# Designing a minibinder for SepF, mutation by mutation

SepF is a bacterial cell division protein. The target here comes from Parafrankia, and the sequence may cover just one domain.

The site is a helical surface that mixes charged side chains, aromatic rings and small nonpolar residues. Facing it is a 91-residue minibinder, which approaches with its second and fourth helices.

Target sequence: MVIGEQHRLGQPDEAGQPHPPADNLCMRPTAVTTPDEPREPDTVLAEDLSDCGRIVETFRDQGAVIMDLRAIDTATAQRVHDYAVGAAFALRANAQKLGAGVFLVTTRDLPPEQERQLRHRYGS

Starting binder: QDTISDKELKRFVARLARRAAELDDDDDDDDIEERYDGYKSVGSRALRFIADNGINVREFEEKFEEILSKKASLAFADFLAGALPVLAEQD

Computed backbone of the complex, before any changes:
């Protein structure tokens, strides 16, 4: 008689997102923040290793993220960066340095002008 | 092959760690993309080895960390820690 599940971790994801889209027609019926338009990536300011999940989740949800690692010590920043790049590899994303301690992770190319602007902003 | 010996597992992990360390030593330019392309190749070999030998992913990570603390590139160990769970979910 086997009791319980042999599964160590829980299910990786749960479906069941209820989401009838917009009923707020009093505003423009612009949609959804889909990643098919070129918009600036959100920035995650990392404060410790526990932020690795949030960085990856943001990038998975939005197709891009800027991770700002300048508020943590160098050793921890290195670990956050390398973890995020590993997850990016598995998601077929790119990771590039924008400046010291600041990195951009994307699943799609940004417009070249936007990339250049980000590099100027962060000093790379 | 049902189980791989501990010695063979350690040997494979040590070879991966040495390759990753060589990639780290070769980044004498600003070409970060070439370094991470090398990591992707090493990561793919690790995943194939894991799949071909039915290895527990957690056990592989523990052996890899143990060997890396002696030689290596913590960068690659952290890279694998980020990549393996995502790759395991992509079925």
């Amino acid at each position: 008689m086997v009791i319980g599940e042999q599964h160590r971790l829980g299910q990786p994801d749960e479906a069941g997102q209820p989401h009838p889209p917009a009923d707020n027609l009093c505003m423009r019926p612009t949609a959804v923040t889909t990643p098919d338009e070129p918009r600036e990536p959100d920035t995650v300011l990392a404060e410790d290793l526990s932020d690795c999940g949030r960085i990856v989740e943001t990038f998975r949800d939005q197709g891009a993220v800027i991770m700002d690692l300048r508020a943590i010590d160098t050793a921890t920043a290195q670990r956050v960066h390398d973890y995020a790049v590993g997850a990016a590899f598995a998601l077929r994303a790119n990771a590039q340095k924008l400046g010291a301690g600041v990195f951009l992770v994307t699943t799609r190319d940004l417009p070249p002008e936007q990339e250049r602007q980000l590099r100027h902003r962060y000093g790379s | 092959q049902d189980t791989i010996s501990d010695k063979e597992l350690k040997r494979f992990v040590a070879r991966l760690a040495r390759r990753a360390a060589e990639l780290d030593d070769d980044d004498d330019d600003d070409d970060i993309e070439e370094r991470y392309d090398g990591y992707k190749s090493v990561g793919s070999r690790a995943l194939r080895f894991i799949a071909d030998n039915g290895i527990n992913v957690r056990e592989f990570e523990e052996k890899f960390e143990e060997i890396l603390s002696k030689k290596a590139s913590l960068a690659f160990a952290d890279f694998l820690a980020g990549a393996l769970p995502v790759l395991a979910e992509q079925d």

All structures and binding outcomes here are computed, not measured. Each variant mutates the binder and is compared with the working design, the best one so far.

## p.Gly82Lys

Problem: Binder Gly82, in helix 4, only grazes target Tyr83, Gly86 and Ala87. What happens with a long, charged side chain there?

Solution: p.Gly82Lys is predicted to diminish binding. The variant has no reliable pose, so its contacts are unknown. Glycine may let the helices approach more closely than lysine allows.

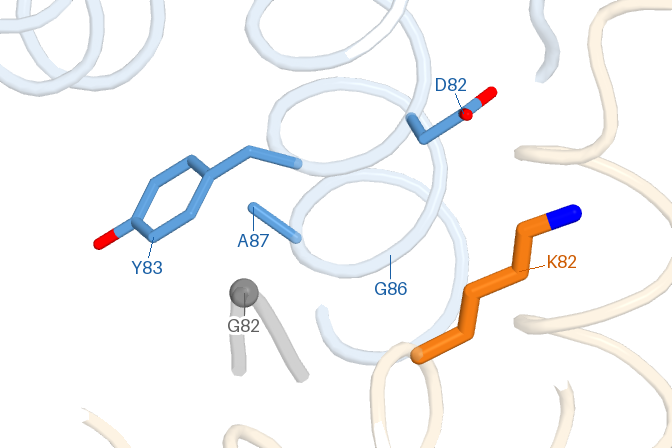
p.Gly82Lys overlaid on the earlier pose near target Asp82, Tyr83, Gly86 and Ala87, with the old side chain gray, the new one orange and target residues blue. Only one of the repeated predictions is pictured each time, with dashes for its possible hydrogen bonds; some don't hold up in repeat predictions, and the text doesn't count them.

## p.Ala81Pro

Problem: How does proline compare with the neighboring binder alanine?

Solution: With p.Ala81Pro, computed binding goes down. Ala81 rests against target Tyr83, while the proline variant cannot be placed confidently. Proline lacks a backbone hydrogen-bond donor and may distort helix 4.

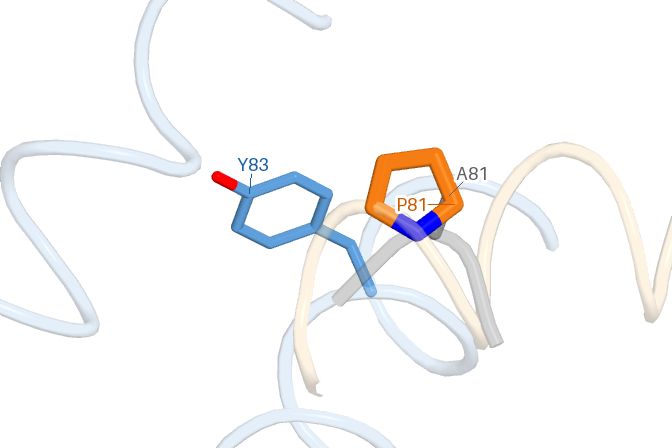
p.Ala81Pro beside target Tyr83.

## p.Ala83Ile + p.Glu89Leu

Problem: What do two greasier side chains do in helix 4?

Solution: The predicted effect of p.Ala83Ile + p.Glu89Leu is negative, and the pose is uncertain. Binder Ala83 sits against target Gly86, and binder Glu89 forms a salt bridge with target Arg60. Branched isoleucine may fit poorly, and leucine cannot pair charges, but their effects cannot be separated.

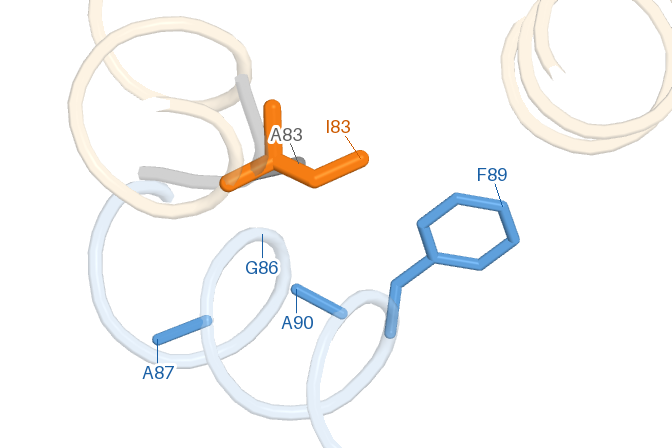
p.Ala83Ile near target Gly86, Ala87, Phe89 and Ala90.

## p.Asp78Glu

Problem: Does the length of the acid at binder position 78 matter?

Solution: Predicted binding is weaker with p.Asp78Glu. In helix 4, Asp78 makes a salt bridge with target Arg79 while touching the like-charged target Asp82. No dependable pose emerges for glutamate, but its extra reach may upset that balance.

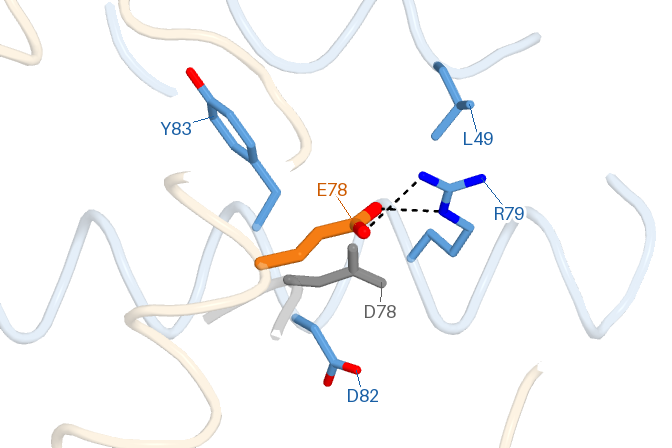
p.Asp78Glu with target Leu49, Arg79, Asp82 and Tyr83.

## p.Gly82Met

Problem: How does an uncharged side chain fare at binder position 82?

Solution: p.Gly82Met lowers predicted binding and leaves the placement unresolved. Methionine and lysine differ in charge but share length, suggesting limited room against target Tyr83, Gly86 and Ala87.

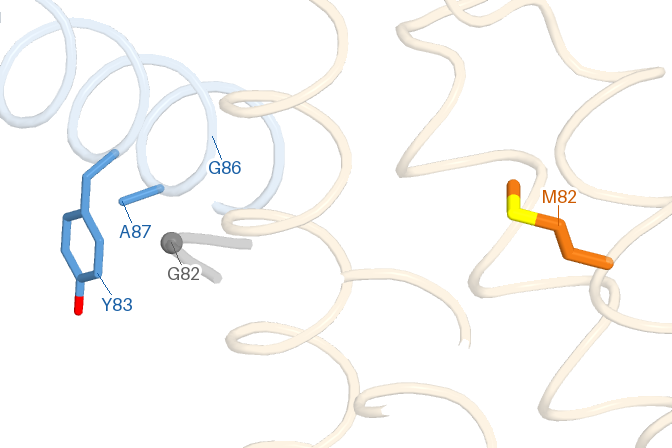
p.Gly82Met overlaid on the earlier pose near target Tyr83, Gly86 and Ala87.

## p.Ala83Gln

Problem: What about a polar side chain at binder position 83?

Solution: Computed binding falls with p.Ala83Gln, and no trustworthy pose results. Alanine meets target Gly86 in a largely nonpolar patch, where glutamine's amide might lack hydrogen-bond partners.

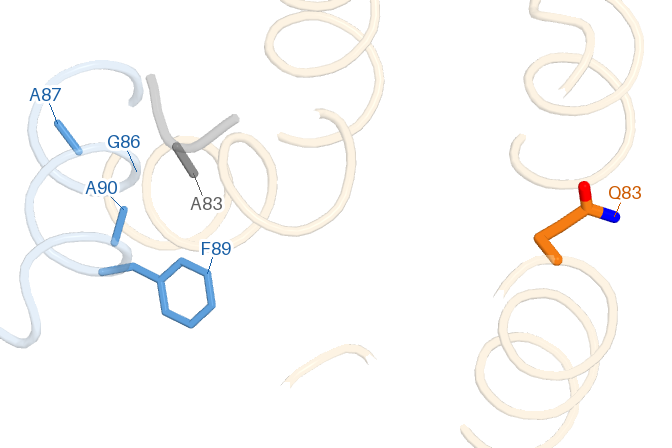
p.Ala83Gln overlaid on the earlier pose near target Gly86, Ala87, Phe89 and Ala90.

## p.Glu34Ala + p.Ala83Met

Problem: What follows from removing a charge in helix 2 and adding methionine in helix 4?

Solution: p.Glu34Ala + p.Ala83Met is predicted to boost binding, and both mutations enter the working design. Binder position 34 has no consistent target contact before or after. Met83 keeps alanine's contact with target Gly86 and also reaches target Phe89. A flexible, nonpolar chain plausibly suits that ring, though neither mutation is tested alone.

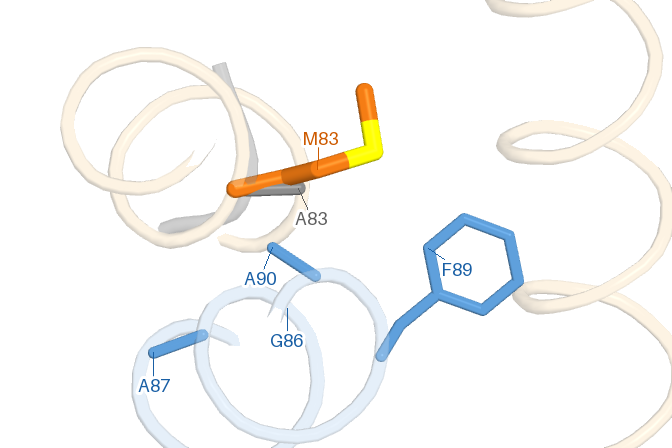
p.Ala83Met with target Gly86, Ala87, Phe89 and Ala90.

## p.Asp30Tyr + p.Met83His

Problem: How do rings fare in a binder loop and at position 83?

Solution: Predicted binding is much weaker with p.Asp30Tyr + p.Met83His, and the pose is unreliable. The loop's Asp30 has no regular target contact, whereas Met83 lies against target Gly86 and Phe89. Rigid, polar histidine may substitute poorly, although the loop mutation could also contribute.

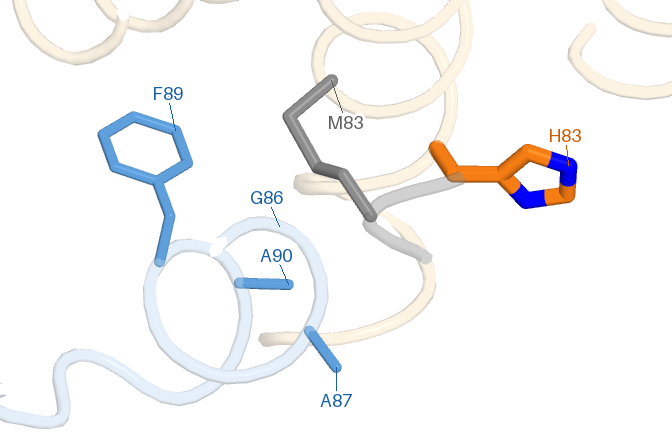
p.Met83His overlaid on the earlier pose near target Gly86, Ala87, Phe89 and Ala90.

## p.Arg35Gln

Problem: What happens when binder Arg35, in helix 2, becomes neutral?

Solution: p.Arg35Gln has a negative predicted effect. Arginine forms a salt bridge with target Asp82 in the working design. Glutamine cannot supply that charge, a likely explanation, though the variant's pose is too uncertain to confirm it.

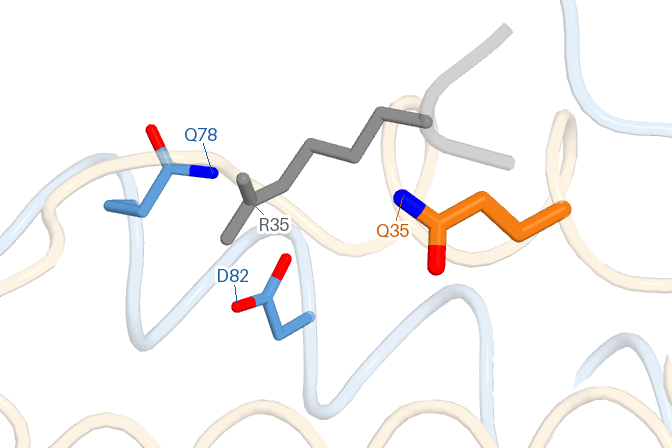
p.Arg35Gln overlaid on the earlier pose near target Gln78 and Asp82.

## p.Tyr36Leu

Problem: How does leucine compare with the binder's tyrosine in helix 2?

Solution: With p.Tyr36Leu, computed binding drops sharply and no clear pose remains. Tyr36 lies against target Val85 and Ala95. Leucine is hydrophobic too, so the ring's shape, reach or hydroxyl may be what counts.

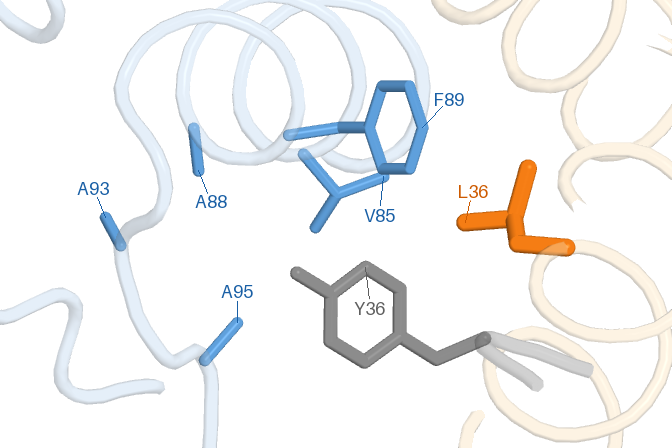
p.Tyr36Leu overlaid on the earlier pose near target Val85, Phe89 and Ala95.

## p.Met83Asn + p.Glu89Gln

Problem: What do two amides do in helix 4?

Solution: p.Met83Asn + p.Glu89Gln is predicted to diminish binding greatly, with no settled placement. Asparagine replaces the nonpolar chain against target Gly86 and Phe89, while glutamine removes the charge paired with target Arg60. Either or both could be responsible.

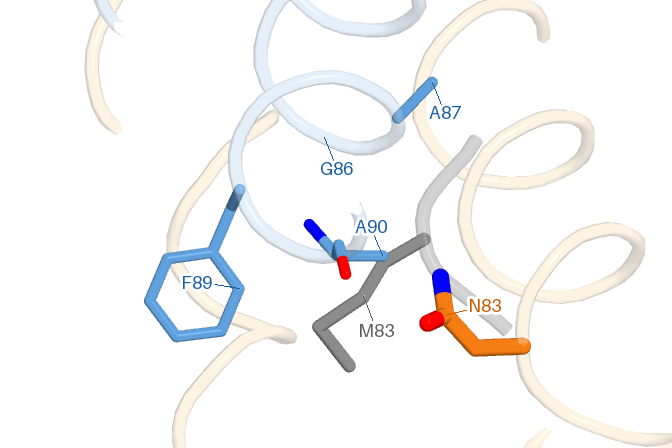
p.Met83Asn overlaid on the earlier pose near target Gly86, Ala87, Phe89 and Ala90.

## p.Leu87Gly

Problem: What if binder Leu87 gives up its side chain?

Solution: The predicted effect of p.Leu87Gly is strongly negative, and the complex is poorly defined. Leucine touches target Ala90. Glycine offers no comparable surface and may also loosen helix 4.

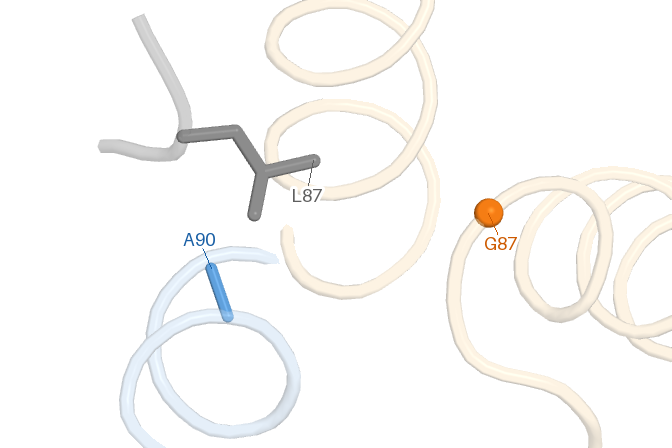
p.Leu87Gly overlaid on the earlier pose beside target Ala90.

## p.Tyr36Lys

Problem: How does a positive charge fare at binder position 36?

Solution: Predicted binding is far weaker with p.Tyr36Lys, which yields no credible pose. Target Val85 and Ala95, the tyrosine's partners, offer nothing to a charge. Together with the leucine result, this suggests a preference for tyrosine's particular chemistry.

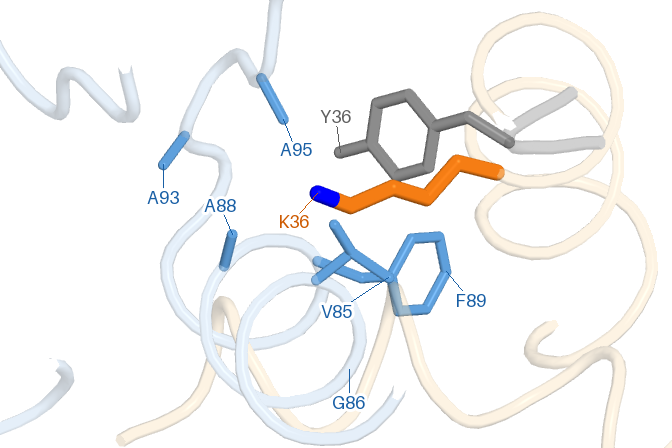
p.Tyr36Lys overlaid on the earlier pose near target Val85, Phe89 and Ala95.

## p.Gly82Met alongside Ala34 and Met83

Problem: Does methionine at binder position 82 behave differently in the updated working design?

Solution: Here p.Gly82Met sends computed binding steeply down, again without a reliable pose. Glycine still just brushes target Tyr83, Gly86 and Ala87. Such light contact may reflect a tight approach with no space to fill.

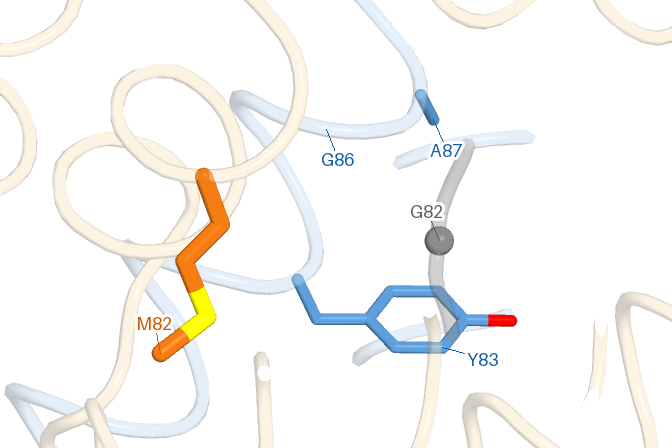
p.Gly82Met overlaid on the earlier pose beside target Tyr83, Gly86 and Ala87.

## p.Pro85Asp

Problem: What happens when aspartate replaces the proline in helix 4?

Solution: Predicted binding is stronger with p.Pro85Asp, which joins the working design. Binder Pro85 makes no lasting target contact, but Asp85 hydrogen-bonds to target Tyr83. A carboxylate is a good partner for a tyrosine hydroxyl, and removing proline may also steady the helix.

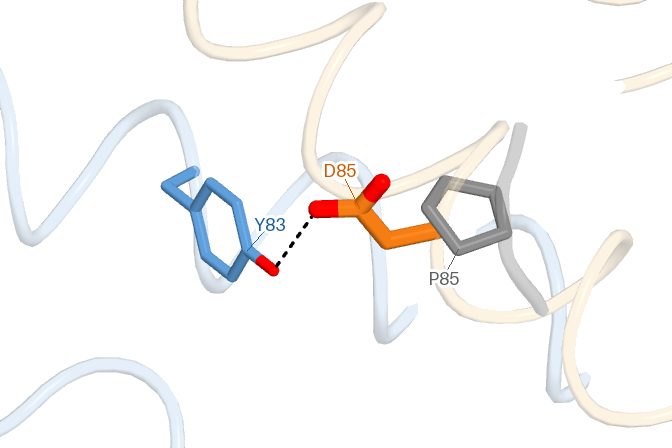
p.Pro85Asp beside target Tyr83.

## p.Val86Met

Problem: How does a longer hydrophobic residue fare at binder position 86?

Solution: p.Val86Met has a large negative effect on predicted binding. In helix 4, Val86 nestles against target Ala87, Ala90 and Leu91. The variant cannot be positioned confidently, but methionine may overfill a space suited to compact valine.

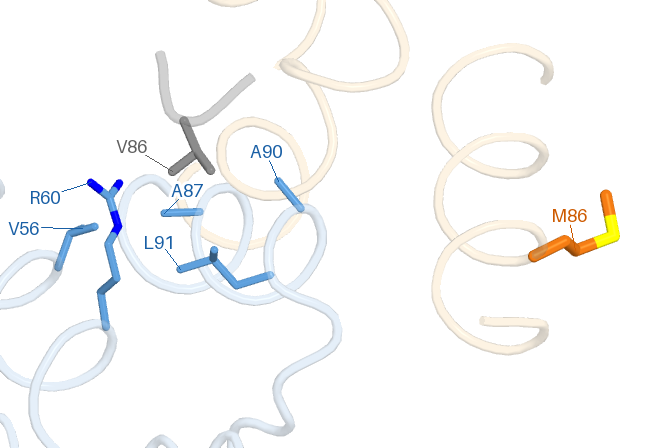
p.Val86Met overlaid on the earlier pose near target Val56, Arg60, Ala87, Ala90 and Leu91.

## p.Leu47Lys + p.Asp78Pro

Problem: What follows from lysine in helix 2 and proline in helix 4?

Solution: Computed binding goes down substantially with p.Leu47Lys + p.Asp78Pro. Binder Leu47 touches target Phe89, a contact Lys47 does not maintain. Binder Pro78 still meets target Arg79 and Asp82 and adds target Tyr83, but the salt bridge to Arg79 is gone. Both losses could matter.

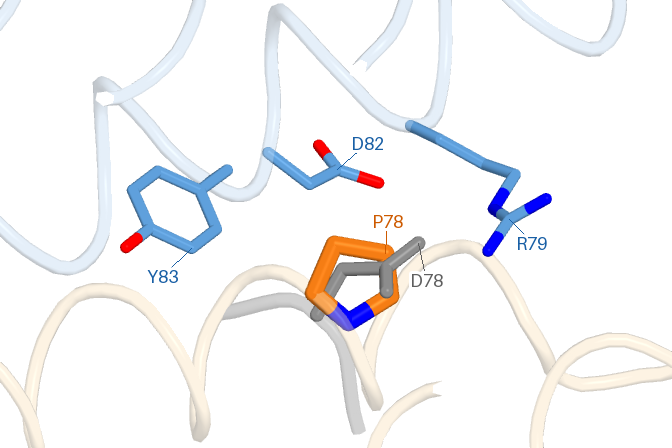
p.Asp78Pro with target Arg79, Asp82 and Tyr83.

## p.Ser69Lys

Problem: What does a lysine do in the binder's helix 3?

Solution: p.Ser69Lys is predicted to boost binding greatly and is carried forward. Neither serine nor lysine makes consistent contact with the target. Elsewhere, binder Leu74 now rests against target Arg79, and binder Asp78 stops packing against target Asp82, though the two acids remain close. A shift in the binder's seating is possible, but the contacts do not explain how lysine produces the gain.

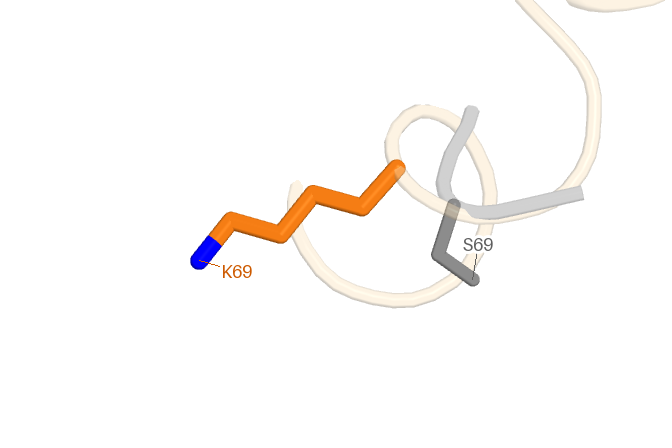
p.Ser69Lys, with no target residue close enough to be drawn.

## The resulting design

The best design overall carries p.Glu34Ala + p.Ser69Lys + p.Ala83Met + p.Pro85Asp. Its predicted binding is far stronger than the starting binder's, and its interface is modelled with confidence.

Final binder: QDTISDKELKRFVARLARRAAELDDDDDDDDIEARYDGYKSVGSRALRFIADNGINVREFEEKFEEILKKKASLAFADFLAGMLDVLAEQD

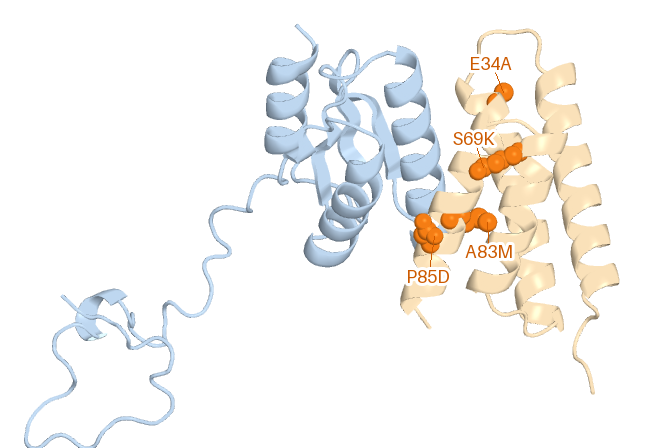
The whole final complex, with the target pale blue, the binder pale orange and side chains that differ from the start as orange spheres.

## What SepF wants from a binder

The predictions favor a close-fitting nonpolar center. Binder Phe79 and Met83 cover target Gly86 and Phe89, binder Lys40 also leans on Phe89, and compact binder Val86 fits target Ala87, Ala90 and Leu91. Tyrosine is preferred at binder position 36, where it finally packs against target His81 and Val85 and hydrogen-bonds to target His81 and Asp82. Binder Gly82 and Ala81 are best left small.

Around that center, the predictions favor matched polar partners: binder Asp78 for target Arg79, and binder Asp85 for target Tyr83. Binder Glu89 pairs with target Arg60, though it is never mutated alone. Binder Arg35 and Leu87 are worth keeping even though their earlier contacts are not evident in the final model, and Lys69 helps without touching the target.

In the binder, the predictions argue against long side chains at 82, proline at 81, polar residues at 83, glutamate at 78, methionine at 86, glycine at 87, and trading Tyr36 for leucine or lysine.